Side-chain replacements in an antibody Fv against a DUF5615 domain-containing protein

The site on this DUF5615 domain-containing protein from Verrucomicrobiae poses a problem of mixed chemistry. Nonpolar side chains on its helices and a short strand lie among arginines, a lysine and several carboxylates, so a binder has to cover hydrophobic surface while leaving nearby charges paired or solvated.

Target sequence: MKETKFLIDAQLPPALARFLAAKTGTAIHVADLGAKDAADSWIWEKALSEGWVLVTKDEDFPMRAALAKDAPVIVWIRFGNTSRKELLRRIEPMVDLWIERIGEGERLLEVR

Starting Fv: VH: EVQLVESGGGLVQPGGSLRLSCAASEFTISSYLMSWVRQAPGKGLEWVSVIYPEGITHYADSVKGRFTISRDNSKNTLYLQMNSLRAEDTGVYYCARQYRSYLDYWGQGTLVTVSS VL: DIQMTQSPSSLSASVGDRVTITCQASQDIFKVLNWYQQKPGKAPKLLIFDASRLRTGVPSRFSASGSGTDFTFTISSLQPEDIATYYCHQGLDFPWTFGQGTRLEIK

In silico complex, binder last:
């Protein structure tokens, strides 16, 4: 079974990547690649070509996915502004469900 | 069985350099996080550095700028280049394979002594 | 930095005793805590990961629990081969840190 790997967008804290890596095996933040200021198109293409699940707060990625022929798997975080600690606390119980639904073929997970 | 064998330790003067090696067998090092952890004589464990499969590296503040973690995938070998060594760098250096948050296999360690 | 504080620093107990070691994190680390055993003159060895999960091959007398900031490691019936120093370790955030260790002796 292929392990799910996560790419964390710049708007989310790097600590989320370390948290997801600790629970799932592989997660990186765009800042870890020296790509903190990378264009959305670069992030999109990396996620698509290398098979990363893109984790983002930005609605532009889900909107682009709706119009694109090929799109990466997206986890769209819709909490509003939260502290780093509160974000992790809310996400922790959901991670196993994310992996399950992605494994079942879901391509967009909207996290409220 | 997974094996990790460290080498390259020894006696060096303050300000000197050493390069540690860790030869891995029964797994591909580029598929795992690989860490260095050190232990000063009679003291506890201190994480030093990690390299990710993607080549991303991180360091403890005490060694940042002086130590460089790297690997040679063709030799399945992890390295730690240690420059500007200080007395407080003295200890046993372990390489360890990391899966997720935990260090599941450790080498036997190599002793580094930094002394005048 | 996340500081890990173990208690006690050393412990002497008899064969068959129940031994408890605690580890306290300075911040919430959820269940991202691991326990290692280091016998004299040897490398550390992973015993327990994710706060409570026994590594395959680890005897069932070892157990652990906890979440958040407070964690407990237990040997239900101490055996002579359990003489070691035990370390907790958080793998959540850089720098990854260990507790200072608990030295366990028989008697």
């Amino acid at each position: 079974m292929k392990e799910t790997k996560f790419l964390i967008d710049a708007q989310l804290p790097p600590a989320l990547a370390r948290f997801l890596a600790a629970k799932t095996g592989t997660a990186i933040h765009v800042a870890d690649l020296g790509a903190k200021d990378a264009a959305d198109s670069w992030i999109w293409e990396k996620a698509l070509s290398e098979g990363w699940v893109l984790v983002t707060k930005d609605e532009d990625f889900p909107m682009r996915a709706a119009l694109a022929k090929d799109a990466p798997v997206i986890v769209w975080i819709r909490f509003g502004n939260t502290s780093r600690k509160e974000l992790l606390r809310r996400i922790e119980p959901m991670v196993d469900l994310w992996i399950e639904r992605i494994g079942e073929g879901e391509r967009l997970l909207e996290v409220r | 069985e997974v094996q990790l064998v460290e080498s390259g330790g020894g006696l060096v003067q303050p300000g000197g350099s050493l390069r540690l090696s860790c030869a891995a067998s029964e797994f591909t090092i580029s598929s795992y996080l690989m860490s260095w952890v050190r232990q000063a004589p009679g003291k506890g464990l201190e994480w030093v550095s990690v390299i990710y499969p993607e080549g991303i590296t991180h360091y403890a503040d005490s060694v940042k700028g002086r130590f460089t973690i790297s690997r040679d995938n063709s030799k399945n070998t992890l390295y730690l280049q240690m420059n500007s060594l200080r007395a407080e760098d003295t200890g046993v250096y372990y390489c360890a394979r990391q899966y997720r948050s935990y260090l599941d296999y450790w080498g036997q360690g190599t002793l580094v002594t930094v002394s005048s | 930095d996340i500081q890990m504080t173990q208690s006690p620093s050393s412990l002497s107990a008899s064969v068959g005793d129940r031994v408890t070691i605690t580890c306290q994190a300075s911040q919430d680390i959820f269940k991202v805590l691991n326990w290692y055993q280091q016998k004299p003159g040897k490398a550390p060895k992973l015993l327990i990961f994710d706060a409570s999960r026994l590594r395959t091959g680890v005897p069932s007398r070892f157990s652990a629990s906890g979440s958040g900031t407070d964690f407990t490691f237990t040997i239900s019936s101490l055996q002579p081969e359990d003489i070691a120093t035990y370390y907790c370790h958080q793998g959540l955030d850089f720098p990854w840190t260990f507790g200072q260790g608990t030295r366990l002796e028989i008697k």

All structures here are predicted, and the binding outcomes are computed from their interfaces rather than measured. HC and LC denote the binder's heavy and light chains, each numbered sequentially. Each variant is compared with the baseline, the best design up to that point.

1. HC R100->Y replaces a CDR-H3 arginine that forms a salt bridge with target E3 and lies against target A22, K23, T24 and G25. Predicted affinity decreases sharply. The variant cannot be placed reliably on the target, so its contacts are unknown. Loss of the charge, or a rigid ring in place of a flexible chain, may be responsible.

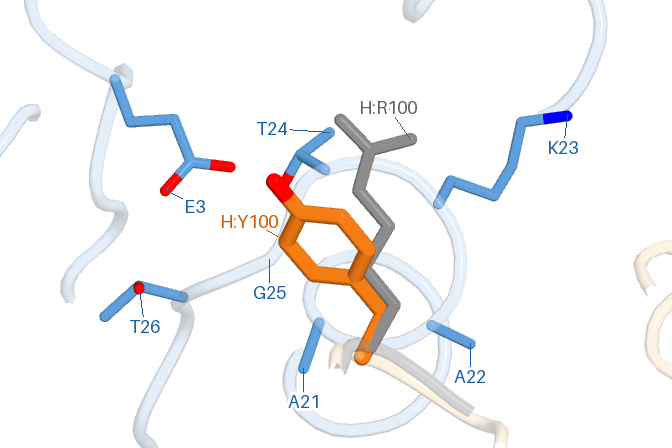
HC R100->Y is overlaid on the earlier pose near target E3 and A21 to T26, with the old side chain gray, the new one orange and target residues blue. Each close-up shows one of several predicted models, with close polar atoms joined by dashes; the description keeps to bonds found in a majority of the models.

2. LC V32->F changes a CDR-L1 valine that touches target A22. The result is a large increase in predicted affinity, and the variant becomes the baseline. The phenylalanine keeps that contact and also reaches target F19 and K23, while HC R100 loses its contact with target A22. The ring probably covers nonpolar helix surface that valine is too short to reach.

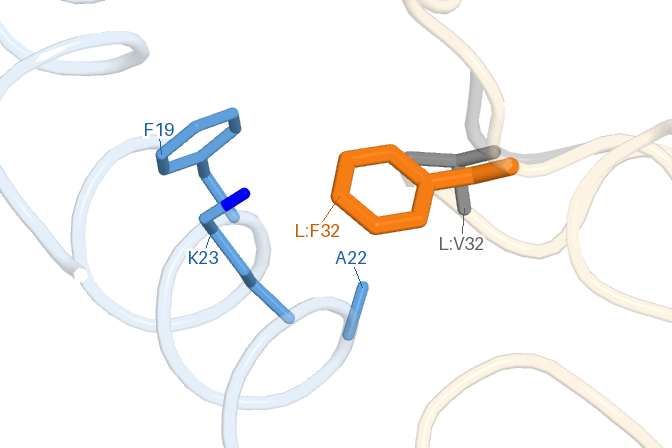
LC V32->F is shown with target F19, A22 and K23.

3. HC R100->Y is tested on the new baseline, where the arginine rests against target T24. Predicted affinity again decreases greatly, and no dependable binding geometry emerges. Because this baseline shows no salt bridge from the arginine to target E3, loss of that pair alone is unlikely to explain both results.

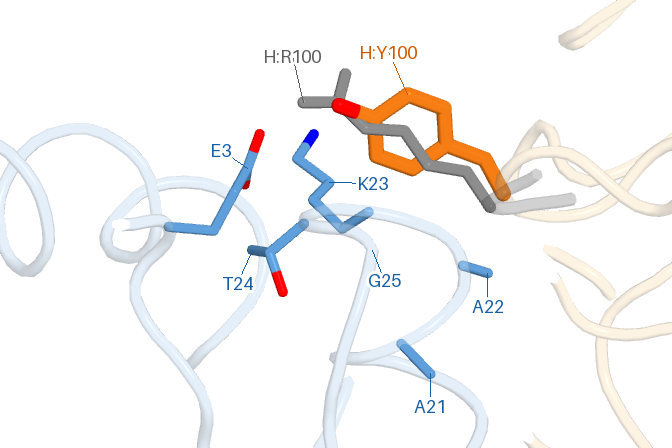
HC R100->Y appears beside target E3 and A21 to G25.

4. LC F94->Y adds a hydroxyl to a CDR-L3 ring that lies against target R18. Predicted affinity is essentially unchanged, and the baseline keeps phenylalanine. Tyrosine meets the same arginine, which suggests that the shared ring supplies the contact in this setting.

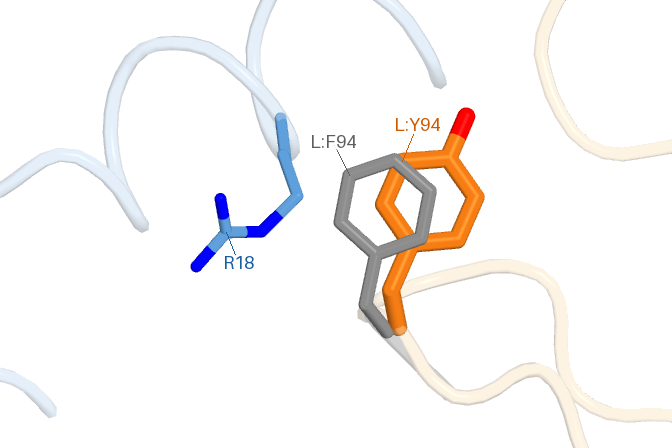
LC F94->Y is drawn with target R18.

5. LC D93->E lengthens a CDR-L3 carboxylate side chain that sits against target R18 and forms a salt bridge with it. Predicted affinity decreases. Glutamate only grazes the arginine, and the salt bridge is gone. With the charge conserved, the likely cause is a poorer fit of the longer side chain.

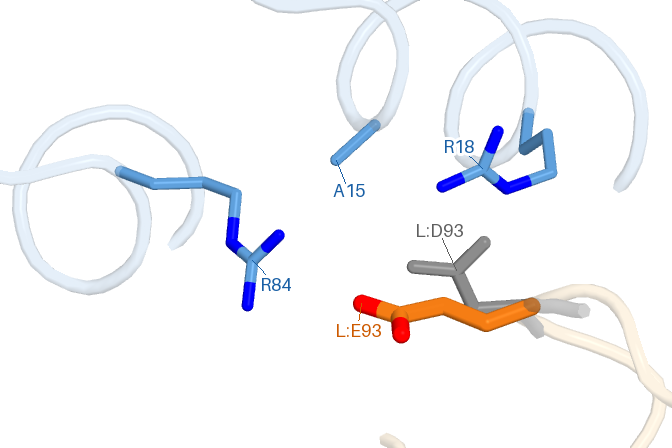
LC D93->E is shown with target A15, R18 and R84.

6. LC F30->I alters a CDR-L1 residue in contact with target F19, L88, R89 and E92. A large decrease in predicted affinity follows. The modelled complex is too uncertain to assign contacts, but a smaller, branched side chain plausibly cannot span these two helical segments as the flat ring does.

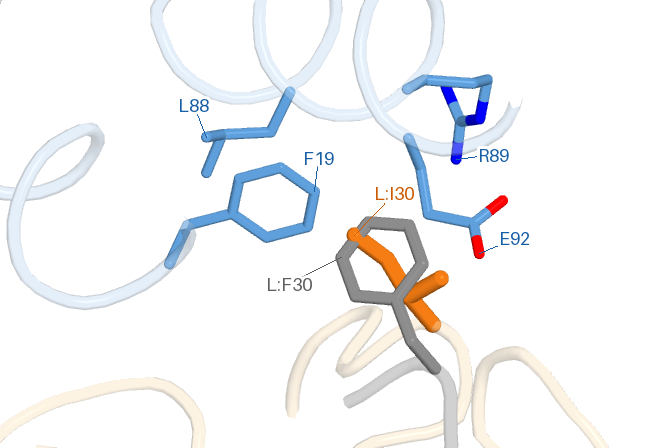
LC F30->I appears among target F19, L88, R89 and E92.

7. HC S101->N enlarges a CDR-H3 serine that touches target A22. Predicted affinity decreases steeply. Asparagine still touches that alanine, so the contacts do not explain the result. The amide may be too large for the space or costly to bury.

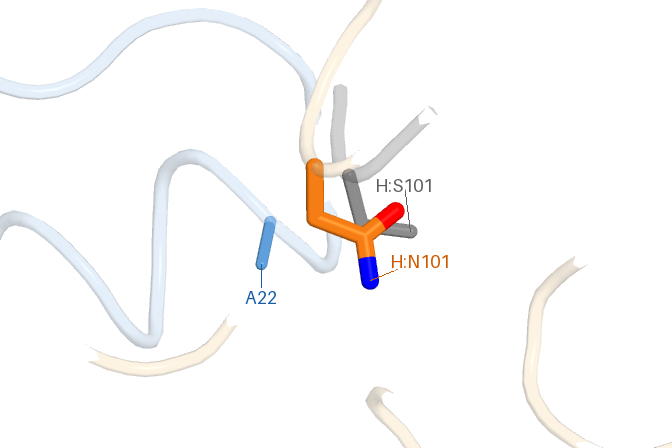
HC S101->N is drawn next to target A22.

8. HC Y52->L exchanges a CDR-H2 ring resting on target I28 for an aliphatic side chain. Predicted affinity holds about level, and tyrosine stays in the baseline. Leucine makes only marginal contact with target I28, and HC I56 loses its contact with target L33. These contacts therefore appear to contribute little.

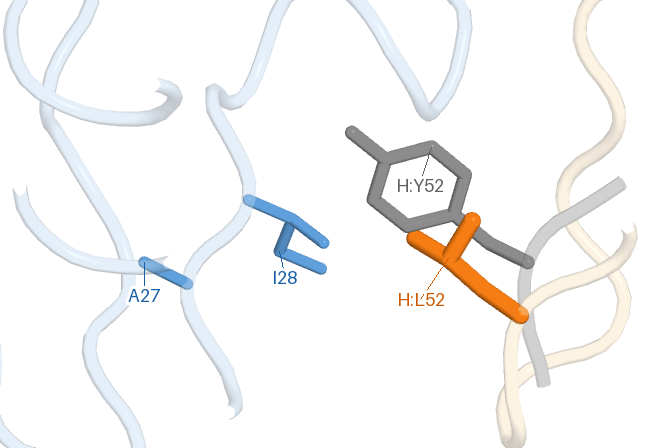
HC Y52->L is shown with target A27 and I28.

9. LC L92->Q puts a neutral amide in place of a CDR-L3 leucine that lies against target F19. There is no appreciable change in predicted affinity, and leucine is retained. Glutamine just brushes target R18, F19 and L88, suggesting that close hydrophobic packing is dispensable at this position.

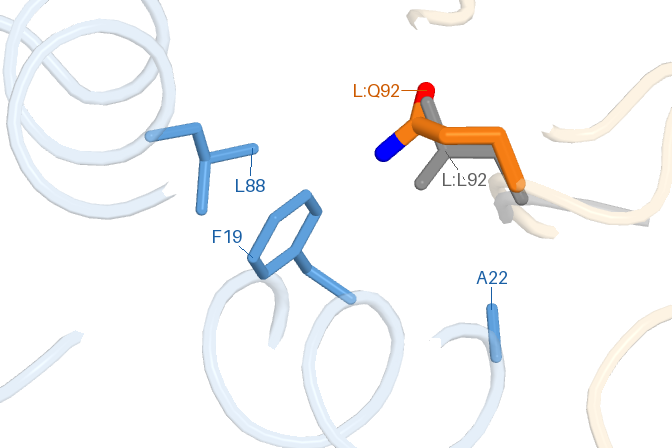
LC L92->Q appears with target F19, A22 and L88.

10. HC S101->R introduces a long, positively charged side chain where serine touches target A22. Predicted affinity decreases markedly. No reliable pose is obtained. Taken with the asparagine result, this points to limited room beside the target helix, although the charge may also matter.

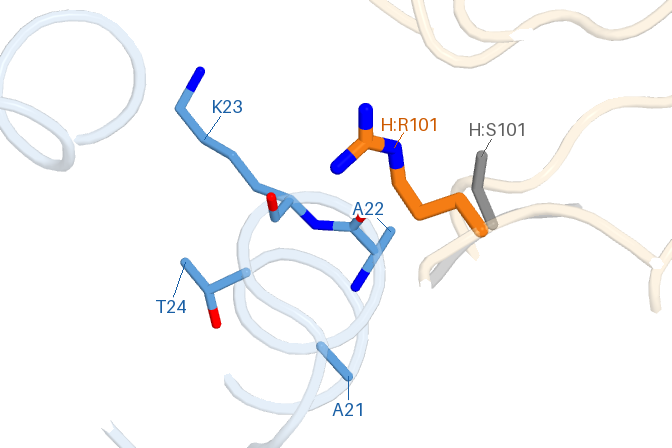
HC S101->R is overlaid on the earlier pose beside target A21, A22, K23 and T24.

11. LC L92->Y places an aromatic ring where leucine meets target F19. This brings a large decrease in predicted affinity. Tyrosine contacts both target F19 and L88, but HC Y52 loses its contact with target I28. The bulkier residue may shift the Fv as a whole, so that added local contact comes with a poorer overall fit.

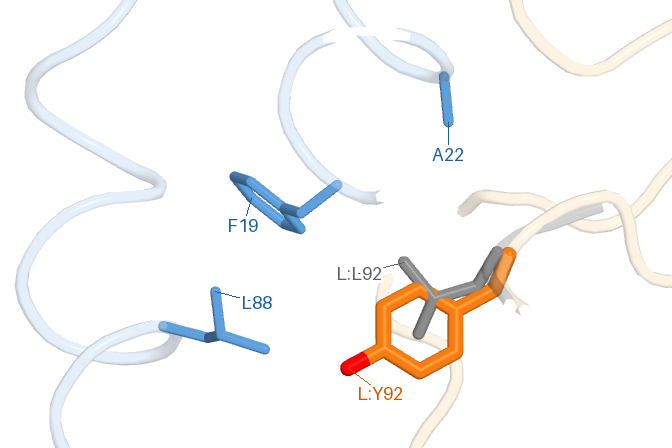
LC L92->Y is drawn with target F19, A22 and L88.

12. LC L92->K replaces the same leucine, next to target F19, with a charged residue. Predicted affinity decreases strongly, and the binding geometry is left uncertain. Since neutral glutamine is tolerated, the likely difficulty is a positive charge near a hydrophobic patch and target R18.

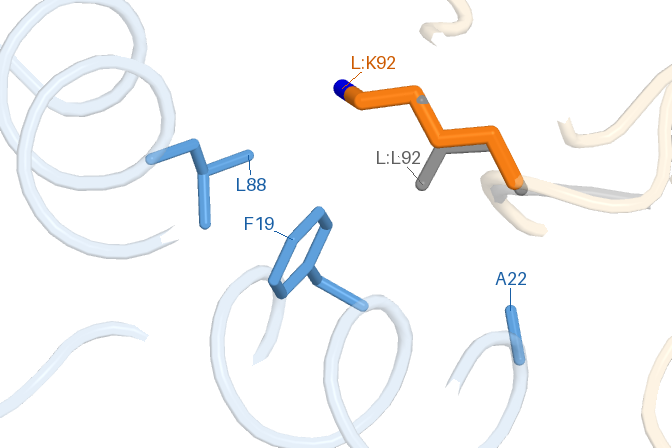
LC L92->K is overlaid on the earlier pose with target F19, A22 and L88.

13. HC H58->F changes a CDR-H2 histidine that only skims target D32. Predicted affinity increases, and the replacement is carried forward. Phenylalanine makes light contact with target R18 and D32. Elsewhere, LC D28 gains a salt bridge with target R89, while LC D93 loses its own with target R18. The sparse local contacts do not explain the gain, which may reflect a small change in how the Fv sits.

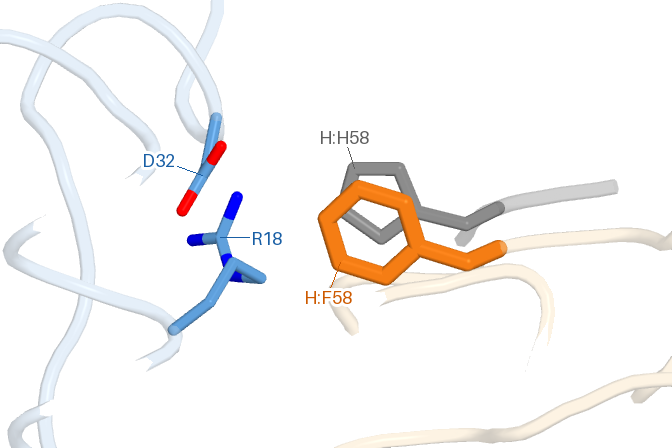
HC H58->F is shown with target R18 and D32.

14. HC I56->V shortens a CDR-H2 side chain that contacts target I28, D32 and L33. Predicted affinity stays much the same, so the baseline keeps isoleucine. Valine retains only the contact with target D32. HC Y99 gains a hydrogen bond to target E3, and the salt bridge from LC D28 to target R89 disappears. These changes may offset one another, or each may be minor.

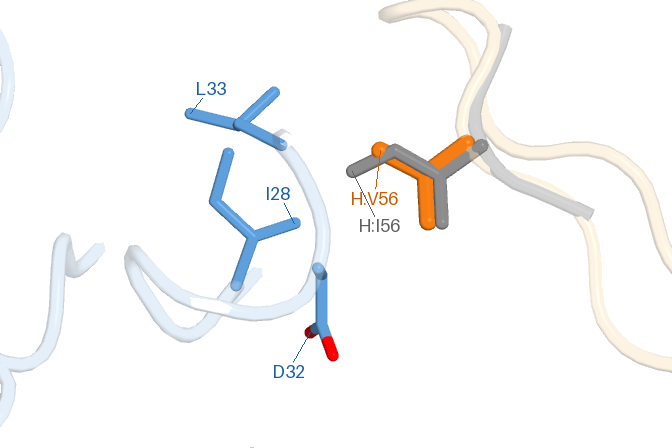
HC I56->V appears beside target I28, D32 and L33.

15. LC F94->Y is repeated on the baseline carrying HC F58, with the original ring still against target R18. This time predicted affinity increases, and the variant becomes the baseline. Tyrosine contacts the same arginine with no new hydrogen bond evident, so the contacts leave the gain unexplained. Only HC H58->F separates this design from variant 4, suggesting that the two positions, both near target R18, influence each other.

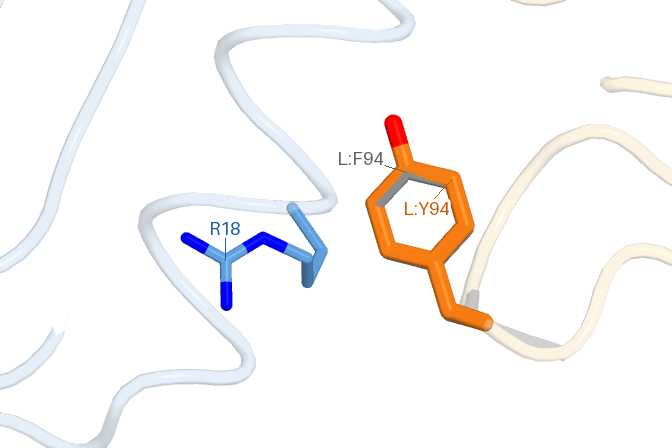
LC F94->Y is shown next to target R18.

16. HC S101->F puts a large nonpolar ring in place of the serine touching target A22. The decrease in predicted affinity is large. The complex cannot be modelled with confidence. Polar, charged and aromatic replacements all fare poorly here, which makes their greater size the simplest shared explanation.

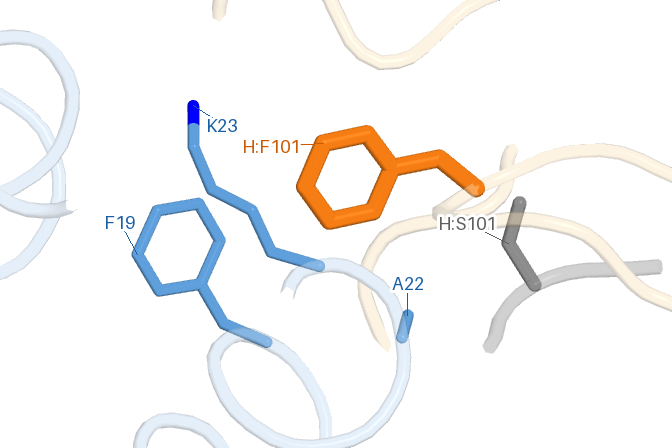
HC S101->F is drawn with target F19, A22 and K23.

17. LC F32->V restores the starting residue where phenylalanine covers target F19, A22 and K23. Predicted affinity decreases sharply, and phenylalanine is kept. Valine reaches only target A22, and HC Y52 loses its contact with target I28. The reversal supports the inference that the ring's wider coverage of the helix matters, even with the later replacements present.

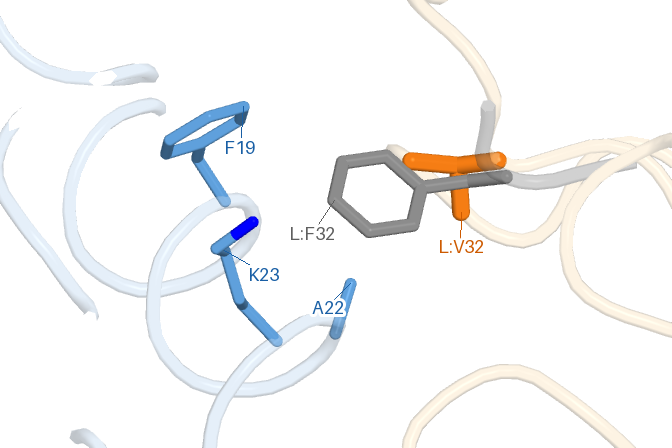
LC F32->V appears with target F19, A22 and K23.

The best design is variant 15, which combines LC V32->F, HC H58->F and LC F94->Y. Its predicted affinity is far higher than that of the starting Fv, and its interface is modelled with confidence.

Final Fv: VH: EVQLVESGGGLVQPGGSLRLSCAASEFTISSYLMSWVRQAPGKGLEWVSVIYPEGITFYADSVKGRFTISRDNSKNTLYLQMNSLRAEDTGVYYCARQYRSYLDYWGQGTLVTVSS VL: DIQMTQSPSSLSASVGDRVTITCQASQDIFKFLNWYQQKPGKAPKLLIFDASRLRTGVPSRFSASGSGTDFTFTISSLQPEDIATYYCHQGLDYPWTFGQGTRLEIK

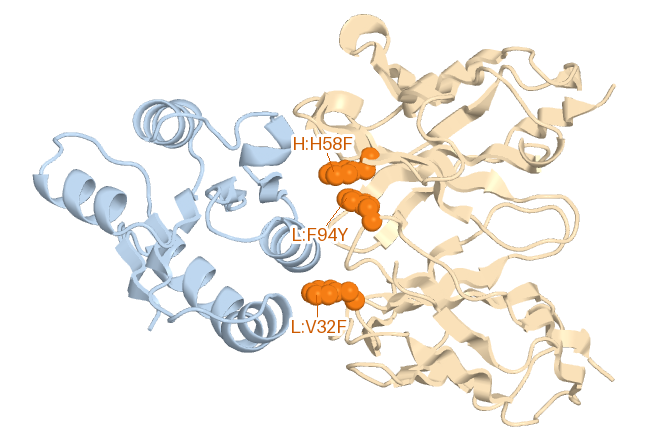
The whole final complex is shown with the target pale blue, the binder pale orange and the side chains that differ from the start as orange spheres.

The predictions favor a binder that covers the target helix running through R18 to T24 with aromatic side chains at specific positions. LC F32 spans target F19, A22 and K23, while LC F30 links target F19 to L88 and E92. The smaller aliphatic residue tried at each causes a large predicted loss. In CDR-H3, the preference is for a small serine at HC 101, against target A22, and for arginine over tyrosine at HC 100, beside target T24.

Around target R18, the predictions favor aspartate over glutamate at LC 93, although its salt bridge does not persist in the final model. They also favor phenylalanine at HC 58 and, once that is present, tyrosine at LC 94. HC 52 and HC 56, near target I28, each tolerate a smaller hydrophobic residue, and LC 92 accepts leucine or glutamine. The replacements to avoid, on this computed evidence, are those that remove either CDR-L1 ring, enlarge HC 101, lengthen LC 93, put tyrosine at HC 100, or bring a bulky ring or positive charge to LC 92.